Target, Listeria prophage P1 protein 11, a phage transcription regulator (possibly one domain of it): MNDHELIFERLYFLLRERNLTMNRLATLSGLRQSTLSSLEARPTGVPKADTIRLICQALEISVHEFLDFPPYNEVER

Starting design, a 92-residue minibinder: GLTAKERAKAAGDEAEAIMKEVLDAMEEKFEGRPDMLQRIDEINNEAMRKVVQIREEAEAAEEDGEAEEAIERYKEVVEDHKAKMGALLPYL

Modelled complex:
């Protein structure tokens, strides 16, 4: 899976876990839902760090926790 | 005045704002009904995918007429969204 798929699958998992819709996430984060939908629709769309920070604030997790899954929690030599 | 692409962008922003007002009201009306909230979410996500597609096509347009077609297409998305949401009201 590419970075786009990995990041959005993680986001969907976290939303489902919290019973949140994309509209509710957009409201809580101060983002437009169309901003998130644009990134989702593009095969290489990945949120920038500031967007991830706003999402994480809305989800009440750290950016570290958001990215705490392979490959983002690993280092290859 | 505004260019065709600027008018198309403004129409898309307005369409999203209109639909968000409807969406927020529907989520409030159906608070505590997770099956209905899921249906509301699906209706809205479908509309957002159309908004994004229309916006991308309008931004890529080579001619003003193609960019201006977006304005009517956004109105159609808003009308469809409103109709689908309205169809849920009898279940209150």
């Amino acid at each position: 899976m590419n970075d786009h798929e990995l990041i959005f699958e993680r986001l969907y998992f976290l939303l489902r876990e919290r019973n949140l819709t994309m509209n509710r996430l957009a409201t809580l984060s101060g983002l437009r839902q169309s901003t998130l939908s644009s990134l989702e629709a593009r095969p290489t769309g990945v949120p920038k760090a500031d967007t991830i920070r706003l999402i994480c604030q809305a989800l009440e997790i750290s950016v570290h926790e958001f990215l705490d899954f392979p490959p983002y929690n690993e280092v290859e030599r | 005045g505004l260019t065709a692409k600027e008018r198309a962008k403004a129409a898309g922003d307005e369409a999203e704002a209109i639909m968000k007002e409807v969406l927020d009201a529907m989520e409030e009306k159906f608070e505590g009904r997770p099956d209905m909230l899921q249906r509301i979410d699906e209706i809205n996500n479908e509309a957002m995918r159309k908004v994004v597609q229309i916006r991308e096509e309008a931004e890529a347009a080579e001619e003003d007429g193609e960019a201006e077609e977006a304005i009517e297409r956004y109105k159609e998305v808003v009308e469809d969204h409103k109709a689908k949401m309205g169809a849920l009201l009898p279940y209150l």

The binder's first two helices face a largely polar, mostly helical site on the target that includes T21, N23, T27, R32, Q33, S34, S38 and R42. The structures here are models, and every effect on binding is predicted from them rather than measured.

## Candidate 1: K20Q

Binder K20, in helix 1, hydrogen-bonds to target N23 and T27. With K20Q, computed binding goes down, and the complex cannot be modeled reliably. Glutamine is shorter and uncharged, so it may not sustain those bonds.

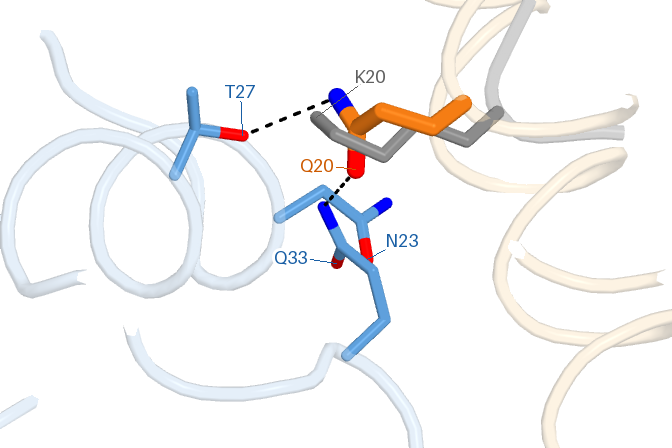
K20Q beside target N23, T27 and Q33, with the old side chain gray, the new one orange and target residues blue. These views use one predicted model apiece and draw its polar contacts as dashes; only those that persist from model to model count as bonds in the text.

## Candidate 2: R55M

Binder R55, in helix 2, hydrogen-bonds to target S34 but lies near the positive target R32. R55M is predicted to bind better and becomes the working design. Methionine only grazes S34, so relief of charge repulsion probably outweighs the lost bond.

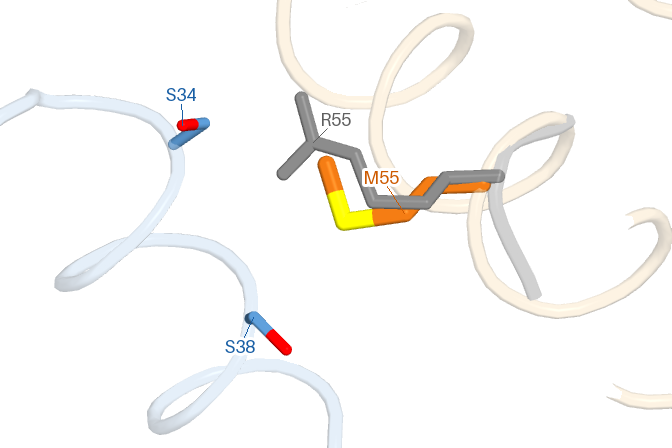
R55M with target S34 and S38.

## Candidate 3: D13Q

In helix 1, binder D13 rests against target R32 and forms a salt bridge with it. Predicted binding is greatly reduced by D13Q. Glutamine hardly reaches R32, and binder N45 loses its bond to target Q33. The arginine seems to need a negative partner here.

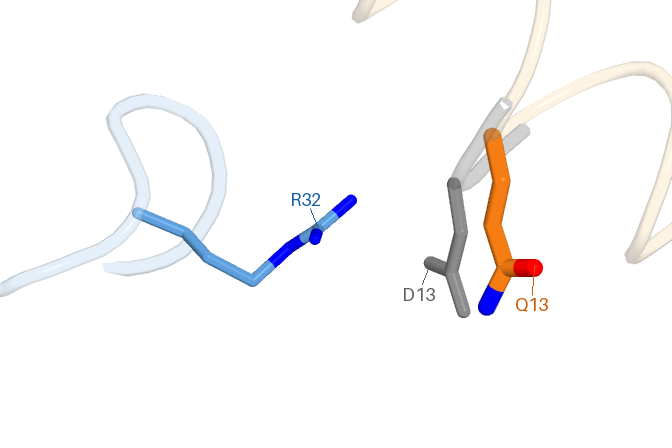
D13Q with target R32.

## Candidate 4: M48A

Binder M48, in helix 2, lies against target Q33 and S34. M48A ranks far worse, with no dependable binding arrangement. Cutting the side chain to a methyl group likely leaves a hollow in the interface.

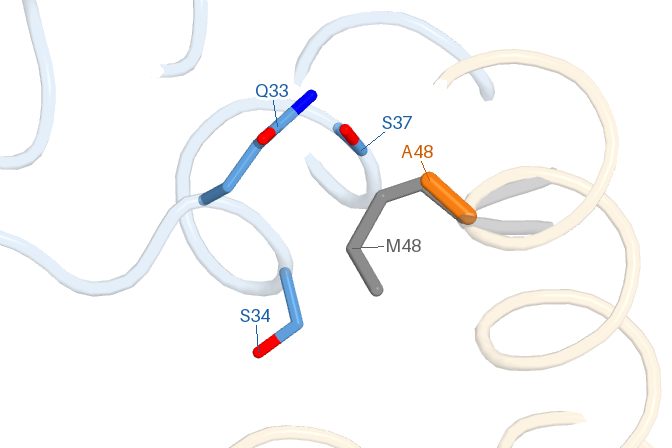
M48A laid onto the earlier design's pose, with target Q33, S34 and S37.

## Candidate 5: V52L

Binder V52, one turn along helix 2, nestles against target S37 and S38. V52L underperforms badly in silico. Leucine still touches both serines, but contacts shift elsewhere: binder E27 gains a bond to target T21, while binder N45 loses its bond to target Q33. The larger side chain may nudge the binder out of place.

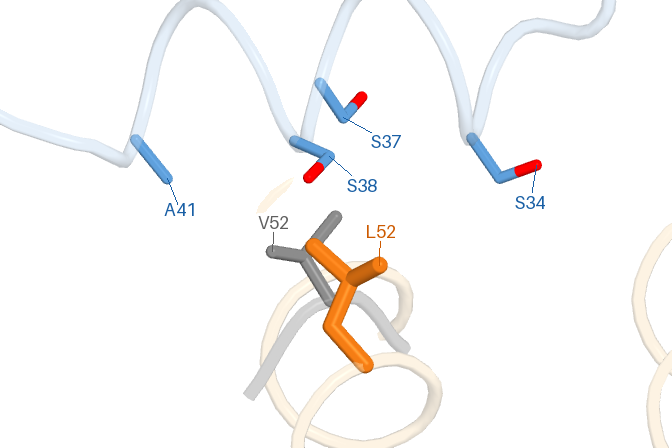
V52L with target S34, S37, S38 and A41.

## Candidate 6: V52Y

V52Y puts an aromatic ring where the binder's valine meets target S37 and S38. Computed binding goes down sharply, and the binder's placement is uncertain. Together with leucine, this suggests there is little spare room.

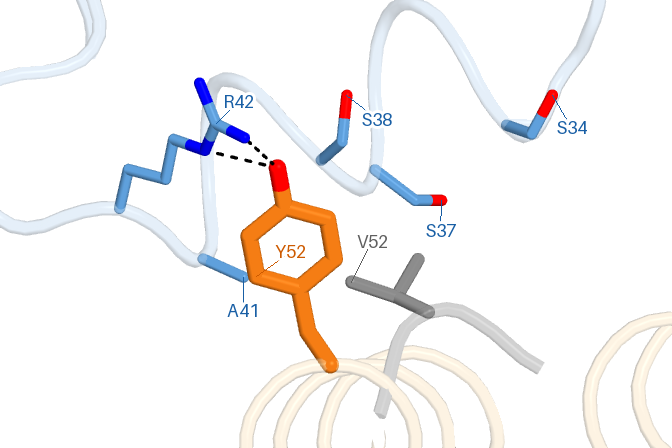
V52Y with target S34, S37, S38, A41 and R42.

## Candidate 7: N44Q

Binder N44, in helix 2, hydrogen-bonds to target Q33. N44Q improves predicted binding and joins R55M in the working design. Glutamine keeps that bond, though binder D24 and E27 lose theirs to target N23. The longer amide may meet Q33 more comfortably, but the contacts alone do not explain the gain.

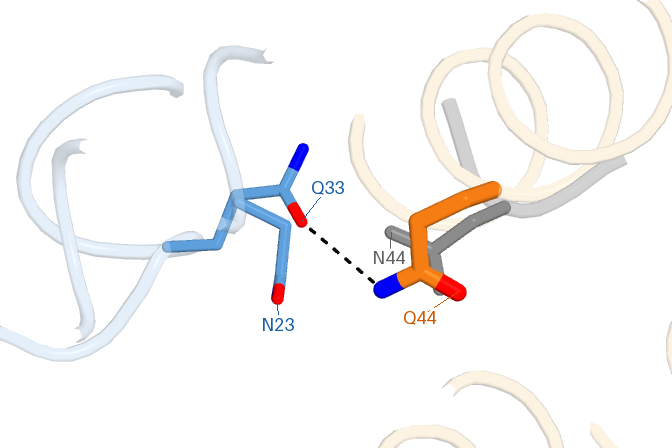
N44Q with target N23 and Q33.

## Candidate 8: M48A

M48A is now tried alongside Q44, with binder M48 resting on target Q33. This candidate is predicted to bind much worse and again cannot be placed with confidence. The neighboring glutamine apparently cannot make up for methionine's bulk.

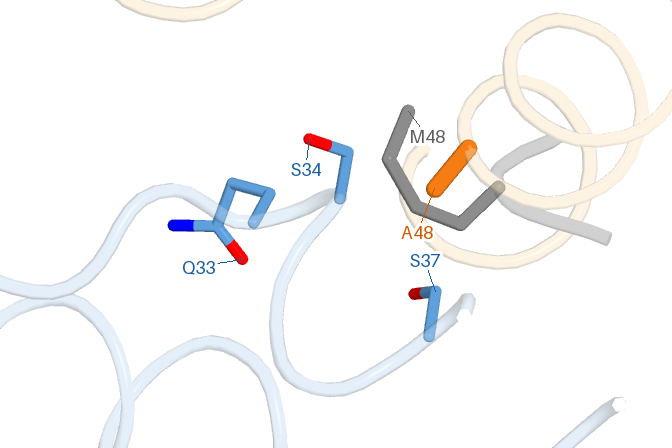
M48A with target Q33, S34 and S37.

## Candidate 9: E16Y

Binder E16, in helix 1, touches target R32 and S34, and hydrogen-bonds to the S34 side chain and the backbone of Q33 and S34. E16Y ranks far worse, and no reliable complex emerges. Tyrosine probably cannot reproduce a carboxylate's hold on the backbone NH groups.

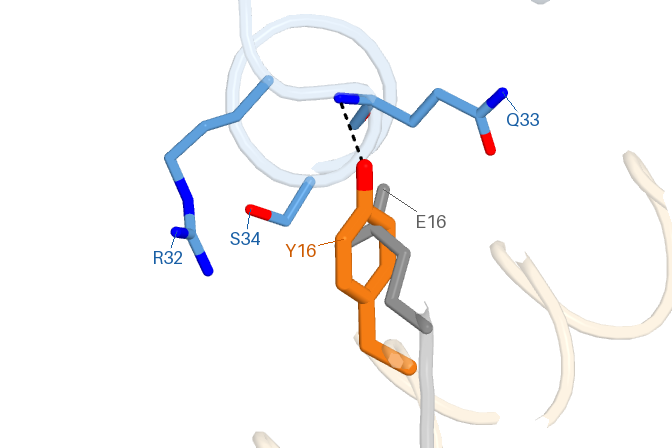
E16Y with target R32, Q33 and S34.

## Candidate 10: K20S

K20S shortens the binder lysine that bonds to target N23 and T27. Predicted binding is strongly reduced. Serine loses those bonds and merely brushes target Q33, while binder D41 and N45 pick up bonds to N23. As with glutamine, the likely problem is lost reach or charge.

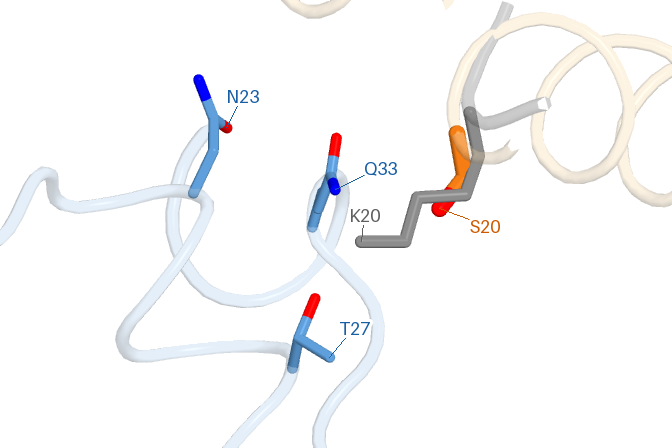
K20S with target N23, T27 and Q33.

## Candidate 11: E27Y

In the working design, binder E27 of helix 1 forms a salt bridge with target R24. With E27Y, computed binding goes down steeply and the docking is unresolved. Lost charge, added bulk or both could be responsible.

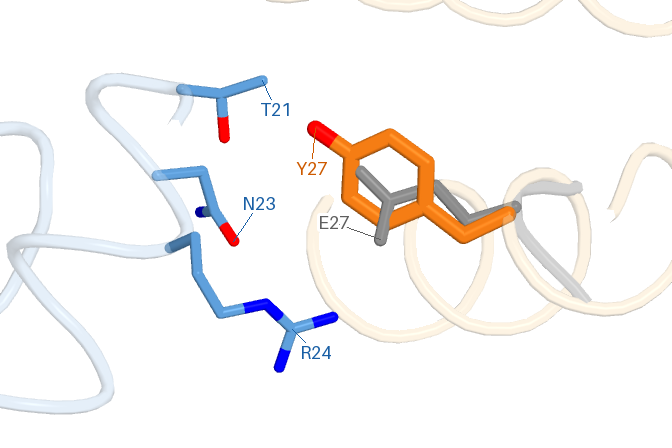
E27Y laid onto the earlier design's pose, with target T21, N23 and R24.

## Candidate 12: K20Y

K20Y offers target N23 and T27 a ring and hydroxyl in place of the binder lysine's hydrogen-bonding amine. It ranks far worse, without a trustworthy model of the complex. Since small, medium and large neutral replacements all lose ground, the flexible, charged lysine itself seems to matter.

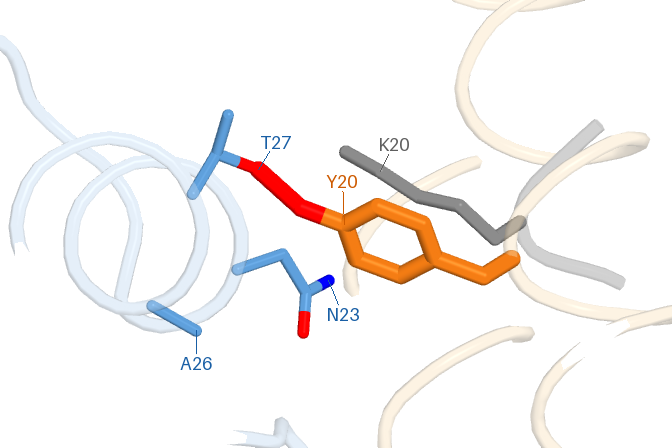
K20Y with target N23, A26 and T27.

## Candidate 13: E56L

Binder E56, in helix 2, makes a salt bridge with target R42. E56L is predicted to bind far worse. Leucine still leans on R42, and binder D41 gains hydrogen bonds while binder K20 loses its bond to target N23. Nonpolar contact appears a poor substitute for the charge pair.

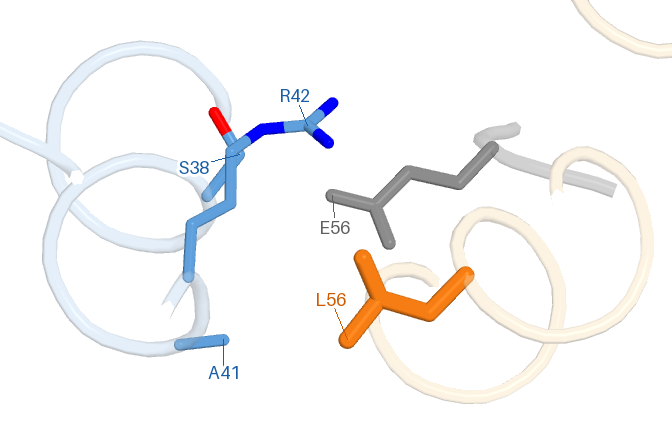
E56L with target S38, A41 and R42.

## Candidate 14: V52T

V52T keeps the shape of the binder valine against target S37 and S38 but swaps a methyl for a hydroxyl. It underperforms by a wide margin in silico. Threonine retains contact only with S38. Considered with leucine and tyrosine, this implies the spot needs both a compact shape and a nonpolar surface.

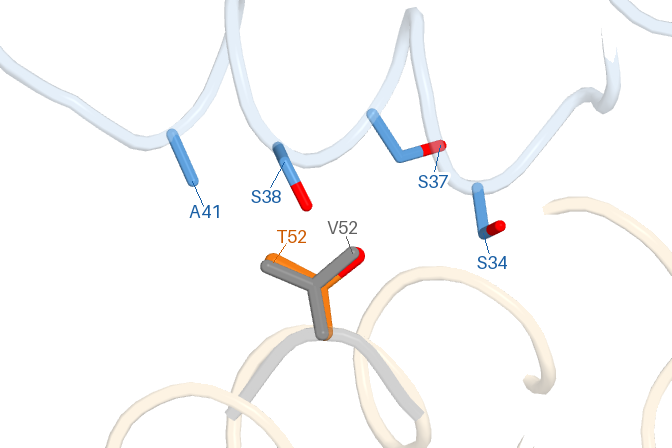
V52T with target S34, S37, S38 and A41.

## Candidate 15: E16A

E16A trims the binder glutamate that touches target R32 and bonds to target Q33 and S34. Predicted binding is heavily reduced, and the binder's position is in doubt. Alanine fares like tyrosine, which points to loss of the carboxylate more than to crowding.

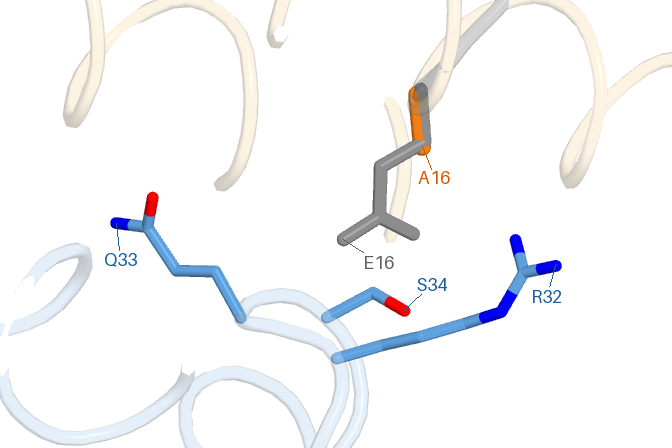
E16A laid onto the earlier design's pose, with target R32, Q33 and S34.

## Candidate 16: G65E

Binder G65, in helix 3, has no persistent contact with the target. G65E leaves predicted binding essentially unchanged and is not carried forward. The glutamate makes no lasting contact either, which likely explains the lack of effect.

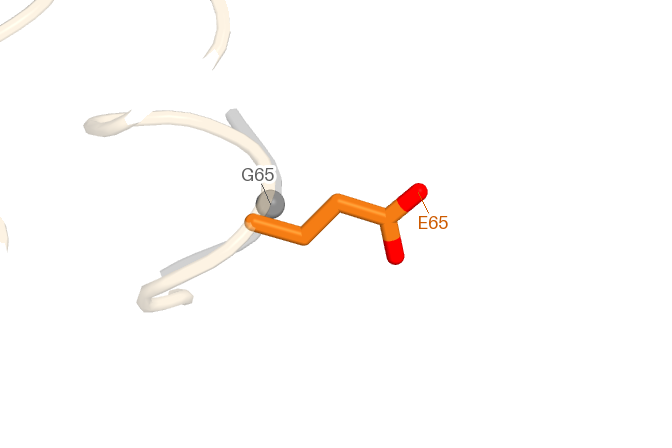
G65E, with no target residue close enough to be drawn.

## Candidate 17: L23S

Binder L23, in helix 1, presses against target N23. L23S outperforms the working design in silico and is kept. Serine itself scarcely touches N23, but binder D24 regains its bond to it, and binder E27 bonds to target T21. Binder D13 and E16 lose some close contact with target R32. Removing the leucine may let its polar neighbors settle onto the target.

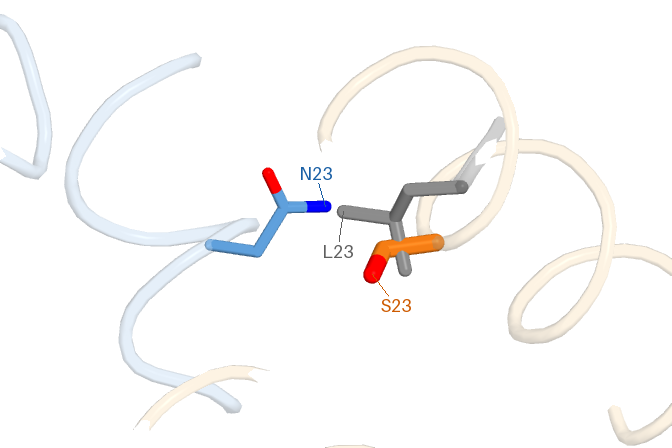
L23S with target N23.

## What the target asks of a binder

The best design overall carries L23S/N44Q/R55M. It is predicted to bind far better than the starting design, and its interface is modeled with confidence.

Final sequence: GLTAKERAKAAGDEAEAIMKEVSDAMEEKFEGRPDMLQRIDEIQNEAMRKVVQIMEEAEAAEEDGEAEEAIERYKEVVEDHKAKMGALLPYL

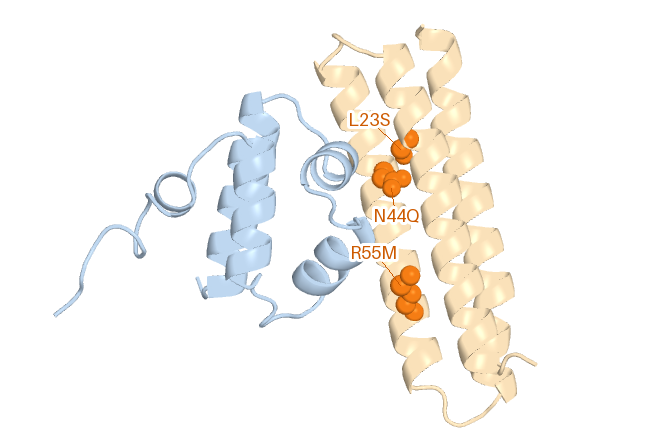
The whole final complex, with the target pale blue, the binder pale orange and side chains that differ from the start as orange spheres.

The predictions favor acids facing the target's arginines: binder D13 and E16 at R32, and binder E56 at R42. E16 also grips the target backbone at Q33 and S34. Around target T21, N23 and T27, they favor a polar network built from lysine at binder position 20 and glutamate at 27, with a small serine at 23.

Along the binder's helix 2, the models prefer glutamine at 44 to bond with target Q33, methionine at 48 to cover Q33 and S34, and valine at 52 against target S34, S37 and S38. At binder position 55, neutral methionine is favored over an arginine close to target R32.

The predictions argue against neutralizing those acids or K20, shrinking M48, or making V52 larger or more polar. Tyrosine lowers computed binding at each binder position where it is tried: 16, 20, 27 and 52.